Side-chain replacements in a minibinder for DNA polymerase III subunit delta

The target is DNA polymerase III subunit delta from Anaerococcus sp., possibly a single domain of it: DEIVTAEDVKDQLNEILNLNIFNLTDALSTKDGKRSIEVYETMRKSGEDLFMIYHMIIRQVRNLIGIKSLGSRGFNDSFMQKALGISPFELRKVKGFARNFSLEELFSLHDTLFDMEVRQKSGSFDMDLEIKILIGKIIK

We start from this 64-residue minibinder: MPLPDLDELDSPEFVREARRFLRAFGIDVEDMPARRVGRYAYEFWRFLPPDKREEIYETLLRRA

Backbone model:
Amino acid sequence: DEIVTAEDVKDQLNEILNLNIFNLTDALSTKDGKRSIEVYETMRKSGEDLFMIYHMIIRQVRNLIGIKSLGSRGFNDSFMQKALGISPFELRKVKGFARNFSLEELFSLHDTLFDMEVRQKSGSFDMDLEIKILIGKIIK
Amino acid sequence: MPLPDLDELDSPEFVREARRFLRAFGIDVEDMPARRVGRYAYEFWRFLPPDKREEIYETLLRRA
């Protein structure tokens, strides 16, 4: 029998936290409303940094825009990975997700996300509420 | 490309370069409002790997 160390537990927890982050953006990218809400609420109850969640969402929208734009111009996977700063594994996932969105939809989402960042810096702002509203916009 | 302050994202000088940059990325900016052009260029440029930004931009310009 192997002894479970504190480091082993920490490593397992980090994998679970990373899976939750990607589970949320994957669920959003497939427009799975029930799972998106479930994963988000789990992350919120776990004390996840709401600004980190915001950052991961706008990062996904940027990646989707980039894949659709660069792909339409015939750039290969290696260049897209370099330009977007993503792994081959993530690129494959995002290419599949891109079919669920039009560029116009993605531009509108990006506008909303950027306006959230500006408003957060300038006044009273409920990030939890804003993320829930954003989730509703994405999954439609 | 130098990034302005957030309240200057629609300045004519920045938007001119921003349209060039986004066009090289393959984004149709023809009818896009200046404020949107500035926001997209700001976001896309600052997320390019800092040590490779100029190389990536030159490649976009050449191959597109």
């Amino acid at each position: 029998d192997e002894i479970v160390t504190a480091e082993d537990v920490k490593d397992q927890l980090n994998e679970i936290l990373n899976l939750n982050i990607f589970n949320l953006t994957d669920a959003l990218s497939t427009k799975d409303g029930k799972r998106s809400i479930e994963v988000y609420e789990t992350m919120r109850k776990s004390g996840e940094d709401l600004f980190m969640i915001y950052h991961m969402i706008i990062r996904q929208v940027r990646n989707l825009i980039g894949i659709k734009s660069l792909g339409s111009r015939g750039f290969n996977d290696s260049f897209m990975q370099k330009a977007l700063g993503i792994s081959p594994f993530e690129l494959r996932k995002v290419k599949g997700f891109a079919r669920n969105f039009s560029l116009e939809e993605l531009f509108s989402l990006h506008d909303t996300l950027f306006d959230m960042e500006v408003r957060q810096k300038s006044g009273s702002f409920d990030m939890d509420l804003e993320i829930k509203i954003l989730i509703g916009k994405i999954i439609k | 490309m130098p990034l302005p302050d957030l309240d200057e994202l629609d300045s004519p000088e920045f938007v001119r370069e921003a349209r060039r940059f986004l066009r090289a990325f393959g984004i149709d900016v023809e009818d896009m409002p200046a404020r949107r052009v500035g926001r997209y260029a700001y976001e896309f440029w600052r997320f390019l790997p800092p040590d490779k930004r100029e190389e990536i931009y030159e490649t976009l310009l050449r191959r597109a």

The site is mostly helical. On one side, the target presents F107, H110 and F114 beside the acidic D111, D115 and E117. In the middle lie its I58, R62 and I65, and on the other side its L70, R73, F75, F79 and A83. The binder covers this surface with three helices and their loops. Every structure here comes from a model, and every effect on binding is predicted from those structures, not measured. We compare each mutant with the working design, the best one so far.

1. We begin with E43P, in the binder's second helix, and the model finds this mutant far less likely to bind. E43 rests against target H110, whereas the proline version cannot be placed reliably on the target. Proline lacks the backbone NH that a helix needs, so it probably distorts this central helix. We keep the starting design.

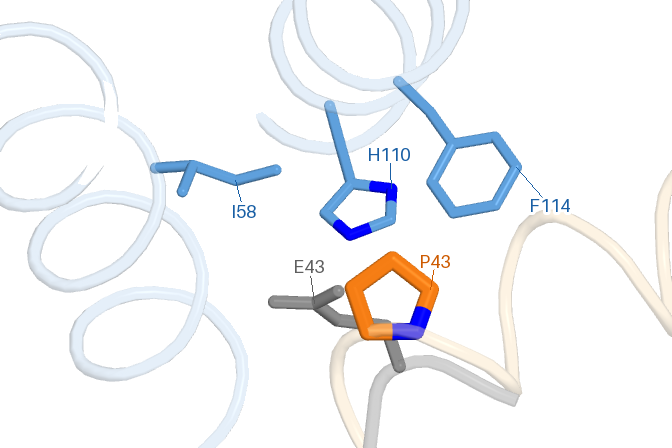
E43P laid onto the earlier design's pose near target I58, H110 and F114, with the old side chain gray, the new one orange and target residues blue. Only one of the repeated predictions is pictured each time, with dashes for its possible hydrogen bonds; some don't hold up in repeat predictions, and the text doesn't count them.

2. L9M changes the loop near the binder's N terminus. By the model, binding becomes less likely. L9 lies against target F114, and with methionine the whole placement becomes uncertain. Both side chains are hydrophobic, though methionine is unbranched and more flexible; the contacts do not explain the drop. The leucine stays.

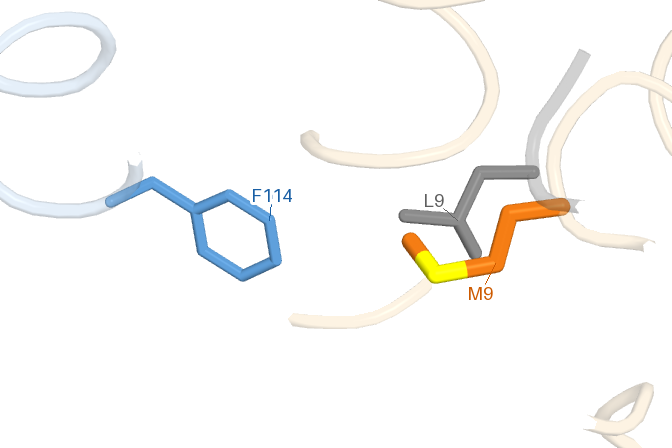
L9M beside target F114.

3. With A64S, at the binder's C terminus, the predicted chance of binding is essentially unchanged. Alanine only grazes target R73, and so does serine. A hydroxyl at this fringe seems to have little to offer or disturb, and we leave the working design as it is.

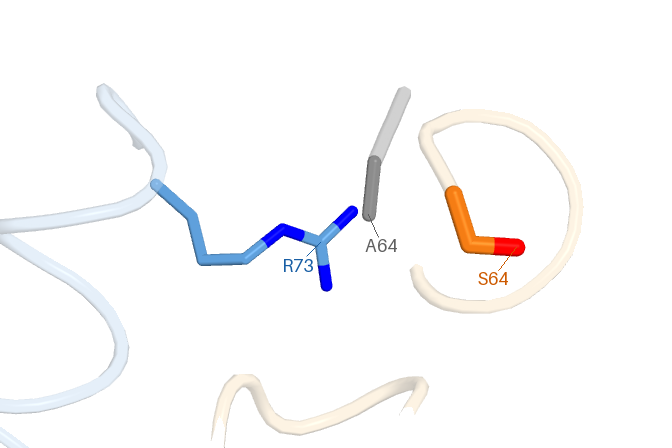
A64S beside target R73.

4. Now we combine A24L in the first helix with Y40R in the second. This mutant is far more likely to bind, by the model. Position 24 keeps its backbone hydrogen bond to target R73. Y40 lay against target F107 and H110 and hydrogen-bonded to the F107 backbone; R40 still leans on F107, but hydrogen-bonds to H110 and forms a salt bridge with target D111. Nearby, binder R36 adds a salt bridge to target D115, while binder R39 switches from D115 to E117. Arginine plausibly suits this spot because its long stem can lie on an aromatic ring while its tip reaches an acid. Neither replacement is tested alone, so the credit belongs to the pair, and both enter the working design.

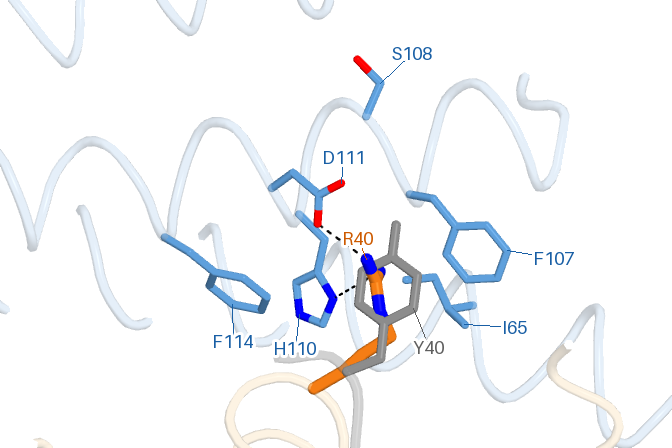
Y40R among target F107, H110, D111 and F114.

5. R36N and R40F, both in the second helix, make the mutant much less likely to bind in the model. R36 had salt bridges to target D111 and D115, and R40 to D111. Now N36 touches target F107, and F40 sits against target R62, I65 and H110. The binder settles differently, and its first helix loses contacts with target L70 and R73. Removing positive charge opposite the acids is a likely cause, though the two effects cannot be separated here. We retain both arginines.

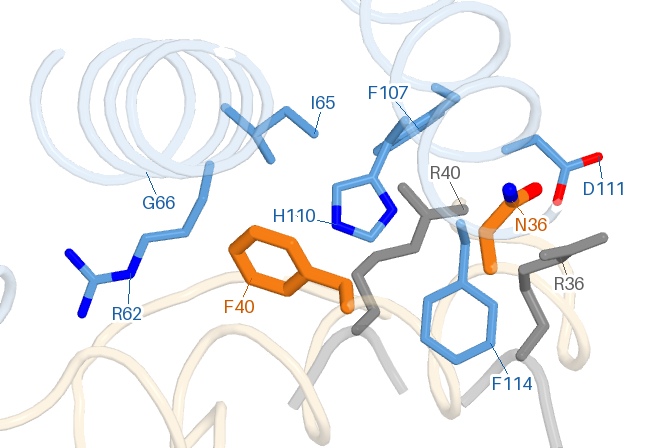
R40F and R36N with target R62, I65, F107, H110 and D111.

6. Next comes E43R, for which the modelled likelihood of binding falls sharply. In the working design, E43 contacts target I58 and F114 and has a backbone hydrogen bond to target R62. The arginine mutant finds no dependable position. A long, positive side chain may be both crowded here and repelled by R62. We discard it.

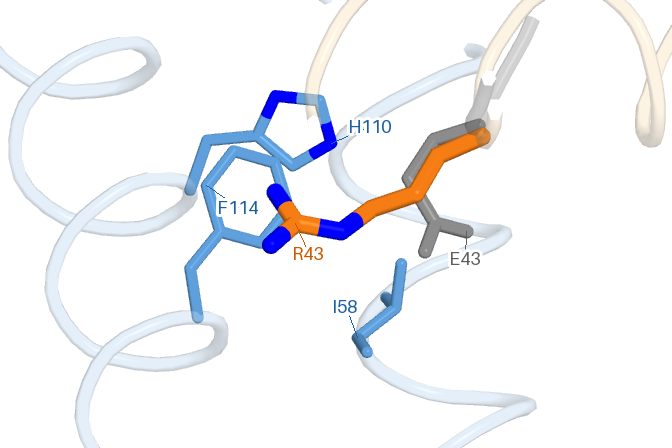
E43R laid onto the earlier design's pose near target I58, H110 and F114.

7. Here R36N is paired with F44P, also in the second helix. The model rates the pair far less likely to bind. F44 normally nestles among target R62, I65, G66 and L84, while R36 engages the target's acids; in the mutant, the arrangement of the complex is unresolved. Proline removes a broad hydrophobic surface and may kink the helix, but we cannot assign the loss to it alone. Neither replacement is kept.

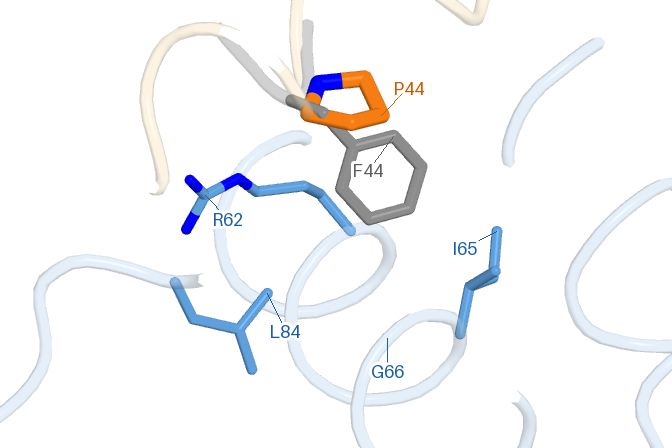
F44P laid onto the earlier design's pose among target R62, I65, G66 and L84.

8. F25I, in the first helix, gives a mutant that is more likely to bind, by the model. Phenylalanine touched target G66 and L70. Isoleucine keeps the L70 contact and gains a backbone hydrogen bond to target S69, and binder R23 gains one to target R73, although binder E43 loses its bond to target R62. The smaller hydrophobic group may let the end of this helix settle closer to the target. I25 joins the working design.

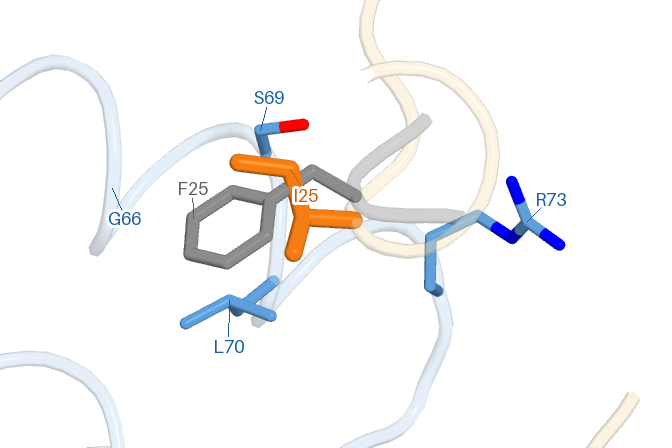
F25I with target G66, S69, L70 and R73.

9. We turn to L24Q in the first helix together with R63S in the third. Predicted binding becomes much less likely. In this comparison, leucine and glutamine at 24 both only brush target R73 and F75. R63 lay against F75, whereas serine makes no consistent contact. Losing that cover for an aromatic ring could matter, and so could a polar group in place of leucine within the binder's own fold. We carry neither forward.

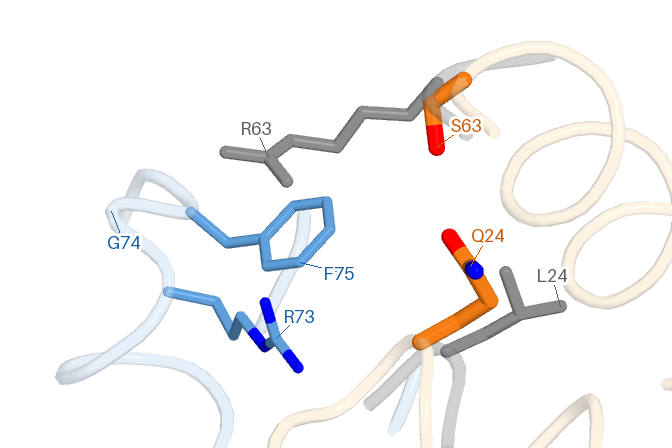
L24Q and R63S near target R73 and F75.

10. F47N sits at the end of the second helix, and it leaves the mutant far less likely to bind, according to the model. The phenylalanine ring lies against target R59 and R62; asparagine reaches only R62. Binder R39 also loses its salt bridge to target E117, and new contacts from binder L6 and L9 to target F114 do not compensate. Arginines offer long stems and flat charged tips, which a ring probably covers better than a short amide does. F47 remains.

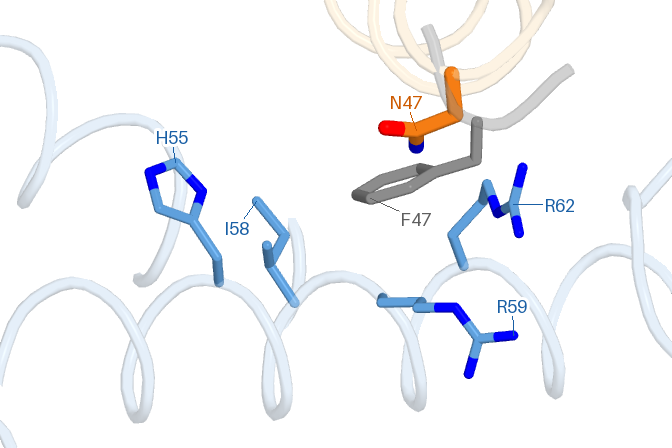
F47N with target H55, I58, R59 and R62.

11. In the following loop we try L48F. By the model, the likelihood of binding drops steeply. Both side chains touch target A83, but the binder moves, and its F44 loses contact with target L84. Binder E55 gains a salt bridge with target K82, without rescuing the result. The ring may be too bulky here, nudging the neighboring helix out of place, so we keep leucine.

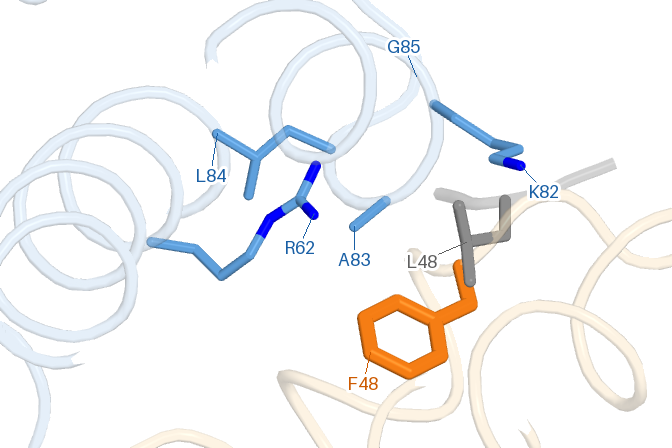
L48F near target K82, A83, L84 and G85.

12. Now we take R36N by itself, and the model judges it far less likely to bind. Arginine lay against target D111 and formed a salt bridge with it; the shorter, neutral asparagine hardly reaches it. Binder R40 also loses its hydrogen bond to target H110. This suggests that position 36 needs reach and positive charge, and that R36N alone could account for much of the loss in mutants 5 and 7. R36 stays.

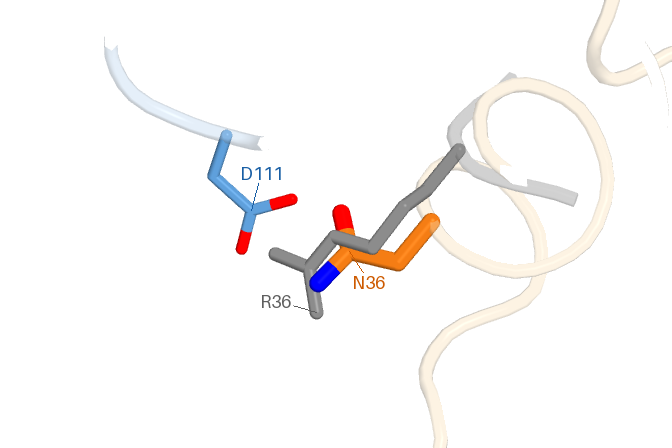
R36N beside target D111.

13. R36N with R40Y, which restores the original tyrosine, also comes out much less likely to bind in the model. Both arginines formed salt bridges with target D111, and without them no trustworthy complex emerges. That fits a need for positive charge here, but since R36N is already so costly, we learn little about tyrosine itself. The working design is unchanged.

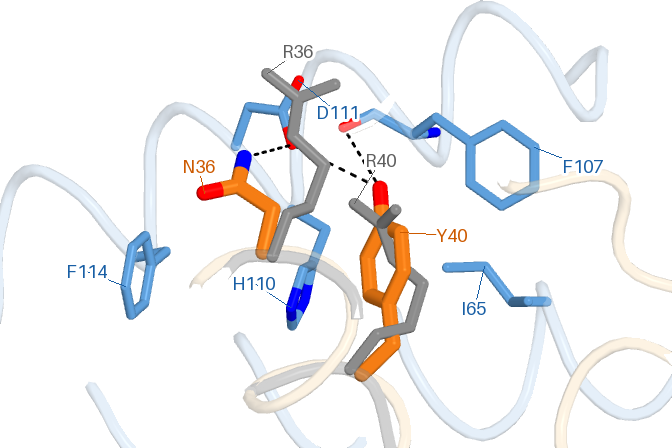
R40Y and R36N with target F107, H110, D111 and F114.

14. For L60F, in the third helix, the model makes binding far less likely. Leucine sits against target F75 and F79. Phenylalanine keeps F79 and reaches target L70 and A83, but gives up F75, while binder L48 loses its contact with A83. The larger ring seems to rearrange this hydrophobic patch more than fill it. We stay with leucine.

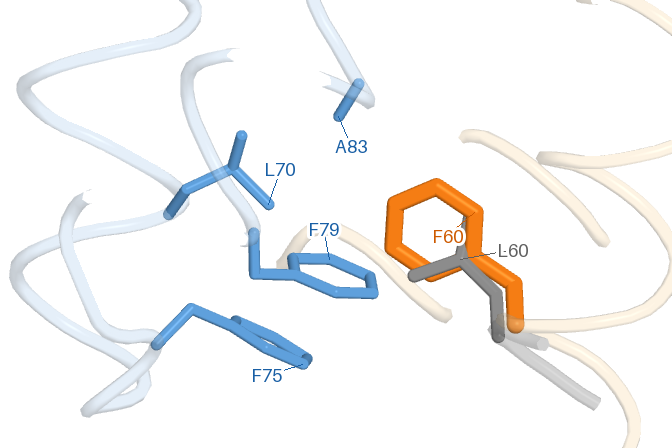
L60F among target L70, F75, F79 and A83.

15. G26F, in the loop after the first helix, comes with R46L in the second helix. Together they are much less likely to bind, by the model. G26 made a backbone hydrogen bond to target S69, and R46 a hydrogen bond to target H55; the mutant's placement is too uncertain to describe. Glycine allows turns that strain other residues, and leucine's side chain cannot hydrogen-bond, so either replacement could be responsible. Both are dropped.

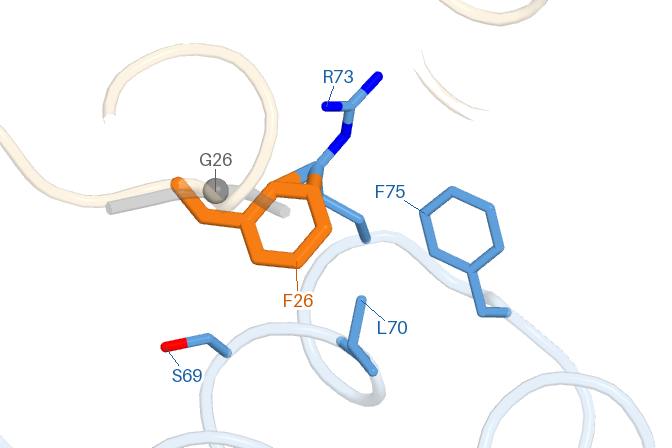
G26F near target S69, L70, R73 and F75.

16. We pair I25L in the first helix with R39H in the second, and the predicted likelihood of binding falls a long way. L25 still touches target L70, but the backbone bond to target S69 disappears, as does the one from binder R23 to target R73. H39 keeps contact with target F114 and adds H110, but loses the salt bridge to target E117. Polar links thus vanish in both regions, and we cannot tell which loss matters more. We keep I25 and R39.

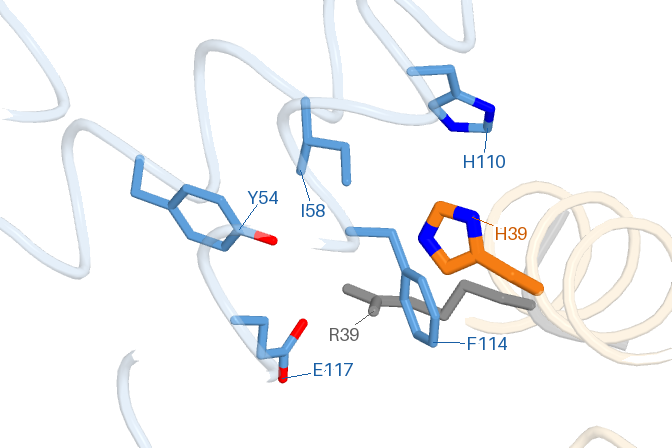
R39H with target I58, H110, F114 and E117.

17. With E43T, in the second helix, the mutant is more likely to bind, by the model. Glutamate touched target I58 and F114. Threonine contacts target I58, R62 and H110, and hydrogen-bonds to H110. Binder L6 and L9 now meet F114, although binder R39 loses its salt bridge to target E117. Set beside proline and arginine, this suggests a preference for a compact, neutral residue that can hydrogen-bond and preserve the helical backbone. T43 enters the working design.

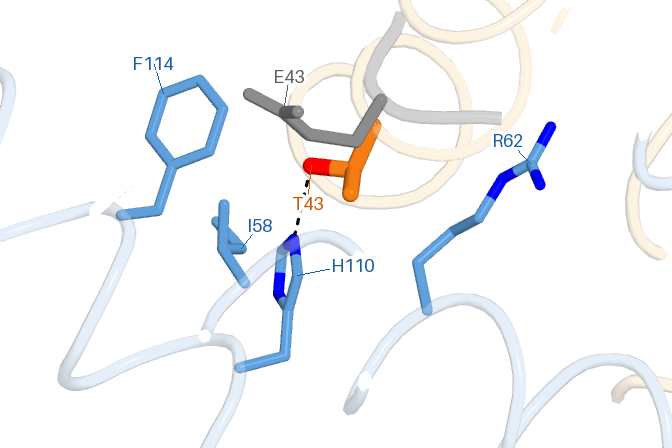
E43T among target I58, R62, H110 and F114.

The best design overall carries A24L, F25I, Y40R and E43T. The model places it on the target with confidence and finds it far more likely to bind than the starting design.

Its sequence is: MPLPDLDELDSPEFVREARRFLRLIGIDVEDMPARRVGRRAYTFWRFLPPDKREEIYETLLRRA

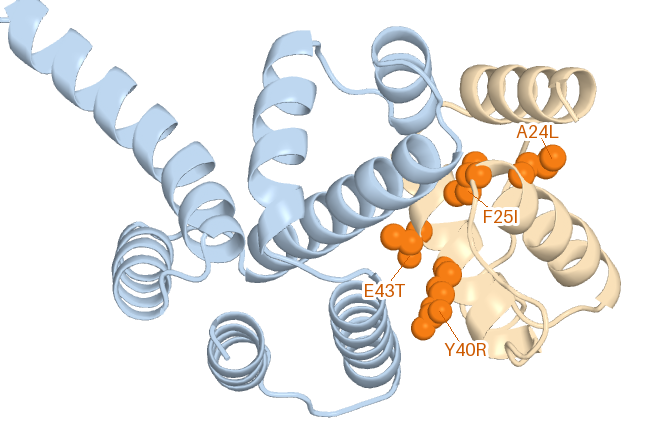
The whole final complex, with the target pale blue, the binder pale orange and the side chains that differ from the start as orange spheres.

So what does this target want from a binder? The predictions favor a second helix that offers arginines at 36 and 40 to target D111, with the most direct evidence for 36. Binder R39 and R46 complete that face, at target F114 and E117, though neither is tested alone. In the middle, the predictions favor a small polar threonine at 43 beside target H110, and phenylalanine at 47 against target R59 and R62. Binder F44 also has extensive contacts there, but its role is never isolated.

Around this helix, the predictions favor aliphatic side chains of moderate size: binder I25 at target L70, L48 at target A83, L60 at target F75 and F79, and L9 at target F114. Backbone hydrogen bonds from the end of the first helix to target S69 and R73 accompany that fit. The model argues against proline in the second helix, arginine at 43, short neutral replacements for R36 or F47, and phenylalanine at 25, 48 or 60, where a bigger hydrophobic group gives a poorer prediction.